Variants of a minibinder against an HK97 gp10 family phage protein

The target is an HK97 gp10 family phage protein from Comamonadaceae.

Target sequence: MARKLGAEAAQRAEDKANSDMPGFSERALEHIQKEMLAAGRDARVRGEDLVNSAKFAGIRPAEDRAFGPVFQKAIREGLIEPVGFAPRTKGHGTSGGRVYGWGRALA

Starting binder sequence: MTQEEIKAELDRLTAEMEALVDELERRLDALEEKDEPPSEDDIALKERAASVVEKVIALVELSEQSPLYYKARMRAARVILSFAEYYEAQKRAA

Folding the sequences together gives this model.
């Protein structure tokens, strides 16, 4: 139940992001692909880093959870593959979370 | 530009980016400790750092050695965004 409600909230956030910024999901997905290619085949990239670089590039939804469905789509399309977790640490813009490498479509 | 020329320019820009981001992070740390808004000079530094990052991003798209610059670019984006978020929070508190 709680997982389903969280997924529905993330979907609503993505829907709003696309309403506010037409093409948000497509731009964010394209950004993830570009960043993973630039990071290289051996990279282990934190999800937070991908979100930060997208936001730096101007892809700024009202809620960061809007990126959740985009990440799911990137996994389904083989752009990224979950490869572990980074622990939460203190500092500017750092946190724990999922780590990604190249998916099968990039390899 | 040749790949050799792209690498030379990326190395130069990345060094500049890292120096600017180091200073920006030091200033952000001090501002947060004192709970003070950024000065005009602090904002100008952030804008310079962002400008250099954009130049790095543009050249990385042409580079065959793009992985060399990835970690530095991610750190730069993180620090610049953290500064921007702090600035916005200070404006709301004022």
């Amino acid at each position: 139940m709680a997982r389903k409600l969280g997924a529905e909230a993330a979907q609503r956030a993505e829907d709003k992001a696309n309403s506010d910024m037409p093409g948000f999901s497509e731009r964010a997905l394209e950004h993830i692909q570009k960043e993973m290619l630039a990071a290289g085949r051996d990279a282990r990239v934190r999800g937070e880093d991908l979100v930060n670089s997208a936001k730096f590039a101007g892809i700024r939804p009202a809620e960061d959870r809007a990126f959740g469905p985009v990440f799911q789509k990137a996994i389904r399309e083989g752009l990224i593959e979950p490869v572990g977790f980074a622990p939460r640490t203190k500092g500017h813009g750092t946190s724990g979370g999922r780590v990604y490498g190249w998916g099968r479509a990039l390899a | 530009m040749t790949q050799e020329e792209i690498k030379a320019e990326l190395d130069r820009l990345t060094a500049e980016m890292e120096a600017l981001v180091d200073e920006l992070e030091r200033r952000l740390d001090a501002l947060e400790e004192k709970d003070e808004p950024p000065s005009e000079d602090d904002i100008a530094l952030k804008e310079r750092a962002a400008s250099v990052v954009e130049k790095v991003i543009a050249l990385v798209e042409l580079s065959e050695q793009s992985p060399l610059y990835y970690k530095a670019r991610m750190r730069a984006a993180r620090v610049i965004l953290s500064f921007a978020e702090y600035y916005e929070a200070q404006k709301r508190a004022a």

Every structure and every effect on binding described here is a computed prediction, not a measurement.

The first variant, with the starting binder as its reference, carries Ser66Val in helix 3. The serine rests against target Ala38 and hydrogen-bonds to its backbone. Introduced into this binder, Ser66Val is a large setback for predicted binding. Valine still meets Ala38 but forms no hydrogen bond, and binder Pro67 loses touch with target Gly40. A branched side chain may be too bulky so near the target backbone.

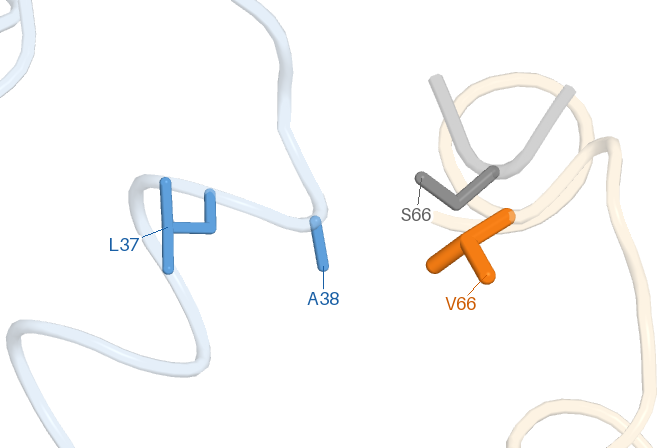
Ser66Val beside target Leu37 and Ala38, with the old side chain in gray, the new one in orange and target residues in blue. The close-ups each come from a single predicted structure, whose polar contacts are dashed; the text counts only contacts that most of the models share.

Leu81Tyr replaces a helix 3 leucine that lies against target Asn52, Lys55 and Phe56. If the binder is given this swap, it will likely bind the target far worse. Tyrosine keeps only Lys55, while binder Ala77 parts from target Phe56 and binder Pro67 from target Gly40. The long, rigid ring probably cannot settle where the leucine fits.

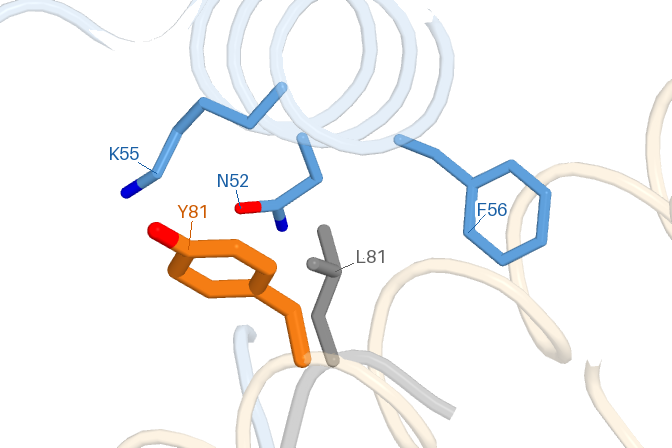
Leu81Tyr with target Asn52, Lys55 and Phe56.

Arg73Asn changes the helix 3 arginine that forms a salt bridge with target Glu35. Once it is introduced, the binder is predicted to become much weaker. No reliable bound arrangement emerges, but asparagine is short and neutral, so loss of the charge pair is a plausible cause.

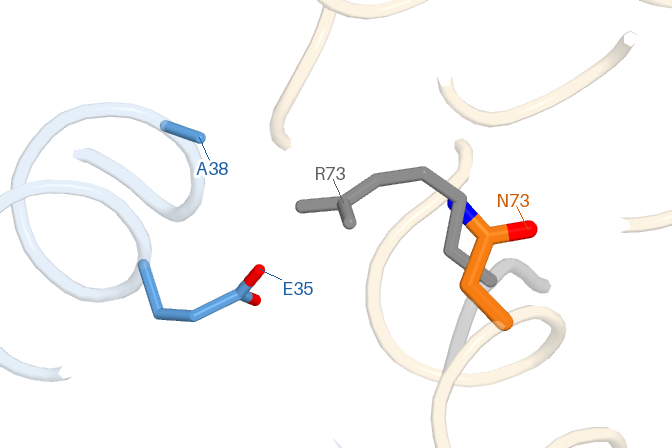
Arg73Asn with target Glu35 and Ala38.

The next variant combines Glu16Arg in helix 1 with Ser51Lys in helix 2, where neither original residue has a consistent partner on the target. This form of the binder is expected to grip the target far less tightly. Its placement is uncertain, and the contacts do not explain the loss. Both swaps make the binder more positive, but neither can be singled out.

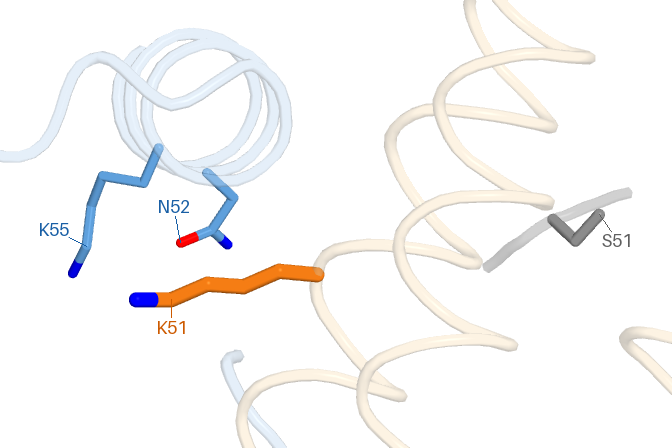
Ser51Lys near target Asn52 and Lys55, with the variant laid onto the reference pose.

Ala19Lys and Ser66Ala also come together. Binder Ala19, in helix 1, makes no lasting contact with the target, whereas Ser66 bonds to the backbone of target Ala38. The pair likely makes the binder tighter than the reference, and this variant becomes the new reference. Lys19 finds no regular partner, and Ala66 only grazes Ala38. The credit cannot be divided, but the serine's hydrogen bond is evidently dispensable here, which suggests that valine's trouble at position 66 is its shape.

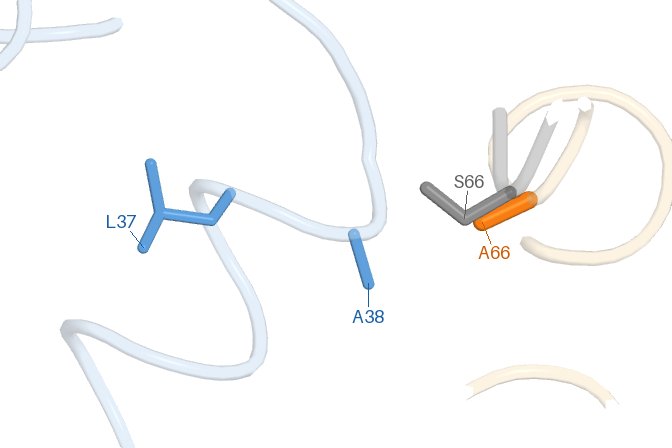
Ser66Ala with target Leu37 and Ala38.

Val53Leu lengthens a binder residue in helix 2 that leans on target Phe56. In this binder, the swap is a predicted improvement for binding, and it is carried forward in the reference. Leucine keeps the contact and binder Glu54 now joins it, while binder Ala77 and Leu81 ease away from the ring. Leucine has more reach than valine and suits a helix better, either of which may help Phe56 settle against helix 2.

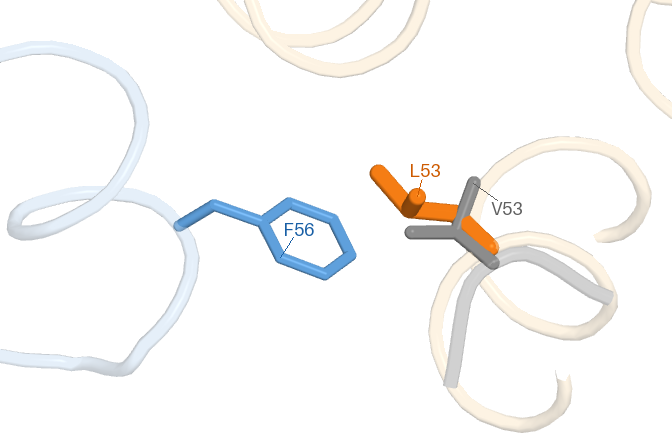
Val53Leu with target Phe56.

Pro67Thr and Arg78Lys alter helix 3 together. The proline touches target Ala39, and the arginine lies along the target loop of His92, Gly93 and Thr94, with a hydrogen bond to the His92 backbone. Given both swaps, the binder will likely bind the target far worse. The complex is too uncertain for new contacts to be read. Threonine may change the local backbone shape, and lysine cannot reproduce arginine's flat, hydrogen-bonding tip, but this variant does not separate the two effects.

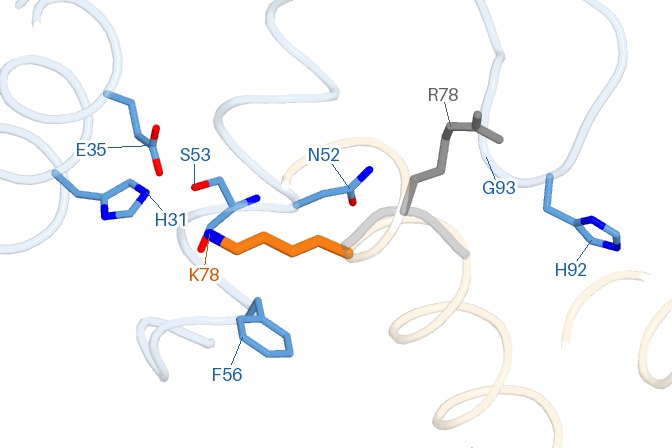
Arg78Lys, with the variant laid onto the reference pose, among target His31, Glu35, Asn52, Ser53, Phe56, His92 and Gly93.

Leu28Ser with Arg78Leu changes two binder residues that meet the same target loop: Leu28 touches His92 from helix 1, and Arg78 spans His92 to Thr94. Once both are introduced, the modelled binder becomes neither appreciably tighter nor weaker, and the reference stands. Ser28 has no stable contact, Leu78 only brushes target Asn52 and Thr89, and binder Asp29, Glu32 and Ser82 all release His92. The loop therefore seems to contribute little, and the absence of arginine alone is unlikely to explain the previous result.

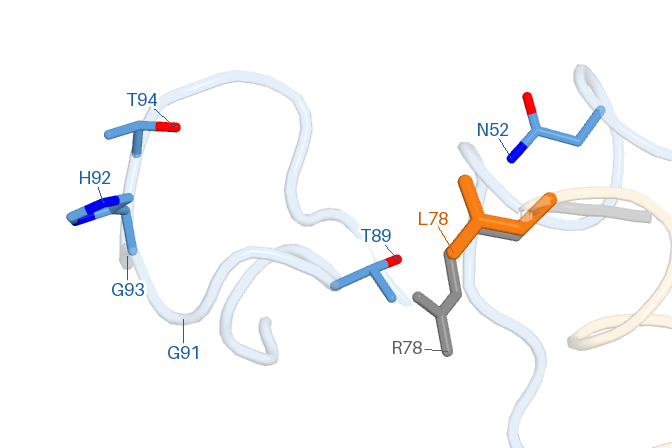
Arg78Leu with target Asn52, Thr89 and Gly91 through Thr94.

Ala50Glu puts a charged side chain in helix 2, where the alanine sits against target Phe56. The Ala50Glu form is predicted to grip the target about as tightly, and it is not kept. Glutamate makes only glancing contact with the ring, and binder Pro67 regains target Gly40. The flexible side chain can presumably turn its charge toward water.

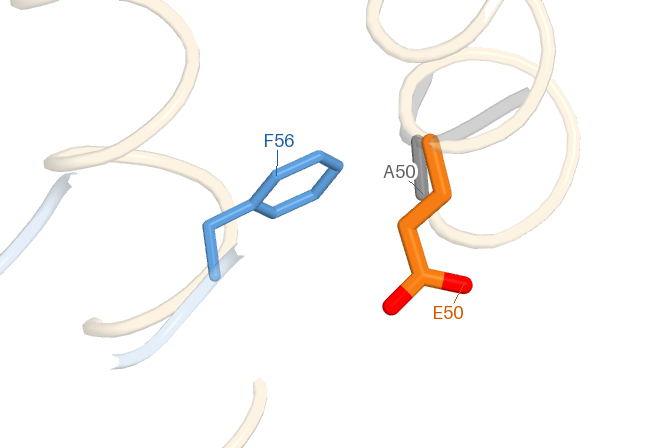
Ala50Glu with target Phe56.

Ala50Val replaces the same alanine beside target Phe56 with a larger nonpolar residue. This swap likely makes the binder looser than the reference. Valine still lies against the ring, so the contacts offer no explanation. Unlike alanine and glutamate, it branches right next to the backbone, which may strain the helix or crowd the site.

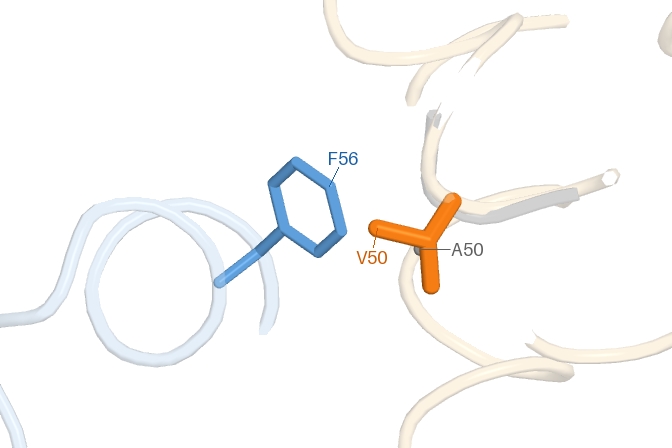
Ala50Val with target Phe56.

Arg73Leu puts a hydrophobic residue in place of the arginine paired with target Glu35. Introduced into the reference, it is a large setback for computed binding. As with asparagine, the binder cannot be placed on the target with confidence. That polar and nonpolar replacements fare alike points to a need for arginine's charge and reach.

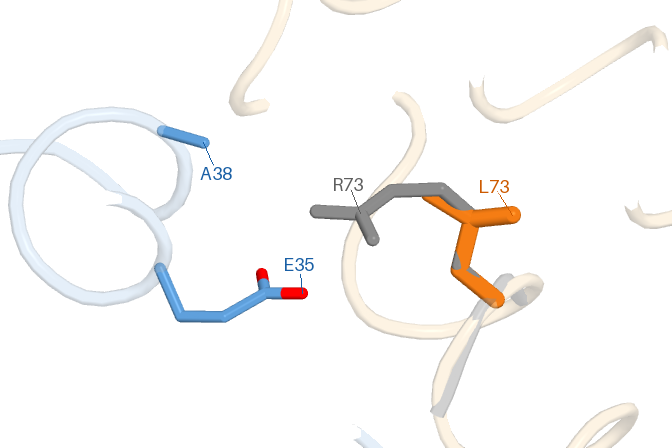
Arg73Leu near target Glu35 and Ala38, with the variant laid onto the reference pose.

Ala77Tyr enlarges a helix 3 residue that only skims target Asn52 and Phe56. If the binder is given this swap, it will likely bind much as before, so alanine stays. Tyrosine hydrogen-bonds to target Glu35 and presses against target Asn52, Ser53 and Phe56, while binder Met74 loses target Ser53. The cost of accommodating the ring may cancel what its contacts add.

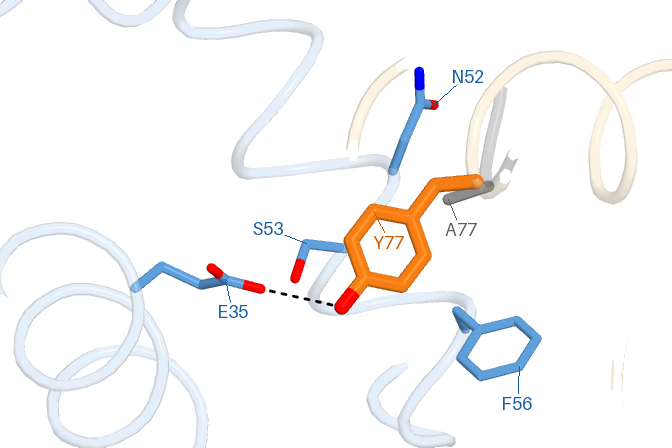
Ala77Tyr with target Glu35, Asn52, Ser53 and Phe56.

Tyr70Lys removes a helix 3 ring that covers target Ala39 and Val45. With lysine in place, the binder is expected to become weaker. Lys70 retains only Ala39, and binder Met74 trades target Ser53 for Val45. A slender, charged chain is probably a poor cover for this nonpolar patch.

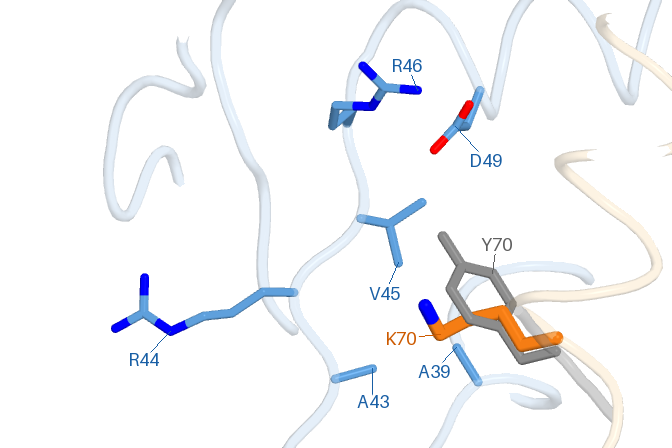
Tyr70Lys with target Ala39, Ala43, Arg44, Val45, Arg46 and Asp49.

Ser82Thr adds a methyl group to a helix 3 serine that touches target His92. The Ser82Thr form is predicted to hold the target about as firmly, and the reference is unchanged. Threonine makes only faint contact with His92, another sign that this loop matters little.

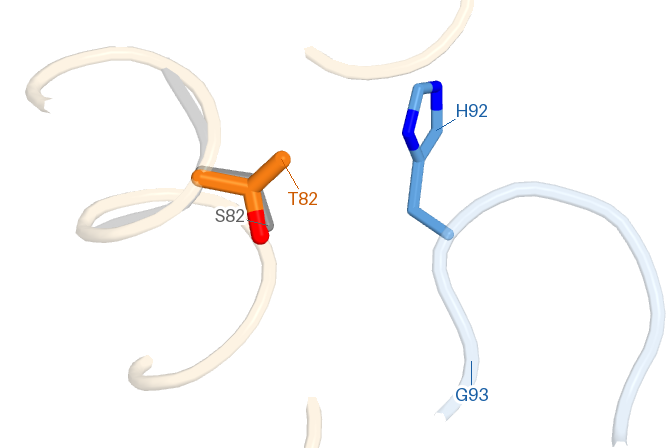
Ser82Thr with target His92 and Gly93.

Tyr70Phe takes the hydroxyl off the binder ring that lies over target Ala39 and Val45. The swap likely makes the binder tighter, and this variant takes over as the reference. Phenylalanine keeps both contacts and also rests against target Glu35. Without a hydroxyl that needs water or a bonding partner, the ring may sit more snugly on the patch.

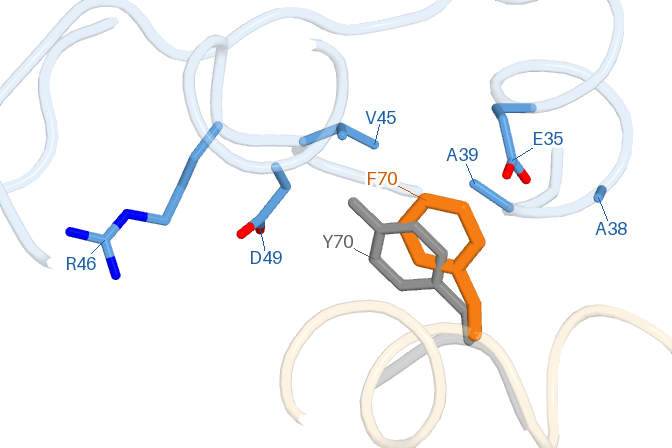
Tyr70Phe with target Glu35, Ala38, Ala39, Val45, Arg46 and Asp49.

Leu28Asn places a polar residue in helix 1, where leucine meets target His92. In this binder it is a roughly neutral change for predicted binding, and it is not adopted. Asparagine has no persistent contact, binder Glu32 and Arg78 lose their hydrogen bonds to His92, and Arg78 exchanges target Gly93 for Thr89. Bonds to a glycine-rich, possibly mobile loop may be worth little more than bonds to water.

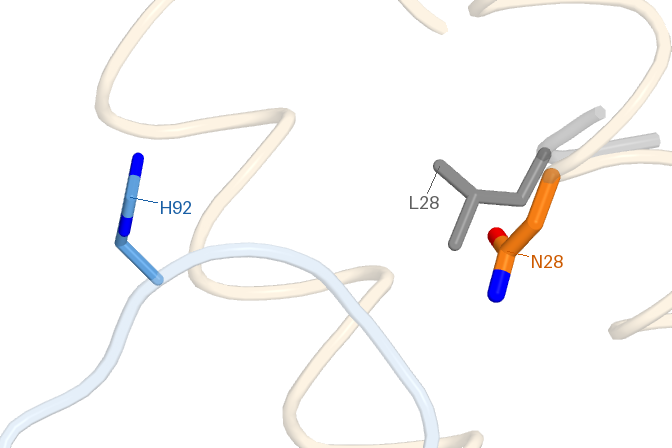
Leu28Asn with target His92.

Glu85Asp shortens the helix 3 acid that forms a salt bridge with target Lys55. Given this swap, the binder will likely bind about the same, and glutamate remains. Aspartate pairs with target Arg60 instead, so one salt bridge appears to stand in for the other.

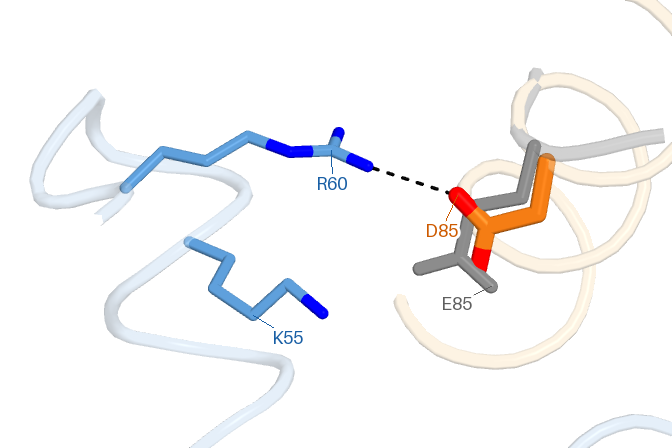
Glu85Asp with target Lys55 and Arg60.

Leu53Tyr brings an aromatic ring to the helix 2 position where leucine contacts target Phe56. Once it is introduced, the binder is predicted to become weaker. Tyrosine still touches Phe56, but binder Glu54 and Ile57 lose it, and binder Arg78 loses target Thr94. The larger residue seems to hold Phe56 away from the neighboring side chains.

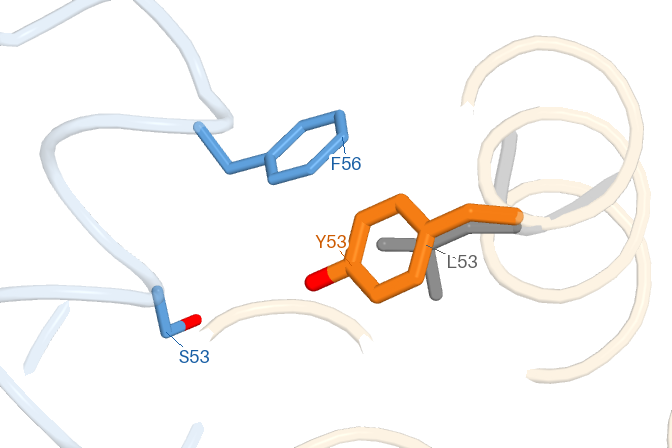
Binder Leu53Tyr with target Ser53 and Phe56.

The best design of the series carries Ala19Lys, Val53Leu, Ser66Ala and Tyr70Phe. It is predicted to bind far better than the starting binder, and its interface is modelled with confidence.

Final binder sequence: MTQEEIKAELDRLTAEMEKLVDELERRLDALEEKDEPPSEDDIALKERAASVLEKVIALVELSEQAPLYFKARMRAARVILSFAEYYEAQKRAA

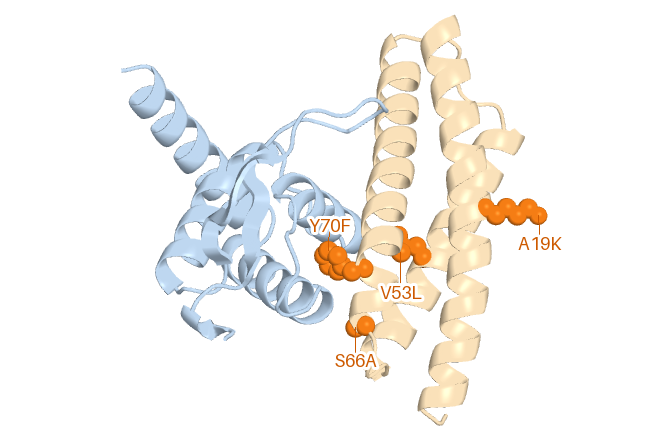
The final complex, with the target in pale blue, the binder in pale orange and the side chains that differ from the start as orange spheres.

The predictions favor a binder that surrounds target Phe56 with nonpolar side chains of modest size, namely Ala50, Leu53, Ile57 and Ile80, with binder Leu81 alongside on target Asn52 and Lys55. At binder position 53, leucine outranks both the smaller valine and the larger tyrosine. Over target Ala39 and Val45 they favor the plain aromatic ring of Phe70, and opposite target Glu35 they strongly favor Arg73. A small residue at binder position 66 appears to suit target Ala38, although alanine's benefit is seen only together with Lys19. Binder Glu61 and Glu85 pair with target Lys34 and Lys55; the first is untested, and the second can be aspartate.

The predictions disfavor valine at binder positions 50 and 66, tyrosine at 53 and 81, lysine at 70 and an uncharged residue at 73, as well as the pairs Glu16Arg with Ser51Lys and Pro67Thr with Arg78Lys. Contacts with the target's His92 loop can be shed at little predicted cost, and extra contacts from binder position 77 bring no clear gain. What they reward is a close fit on the two nonpolar patches, with the salt bridge to target Glu35 intact.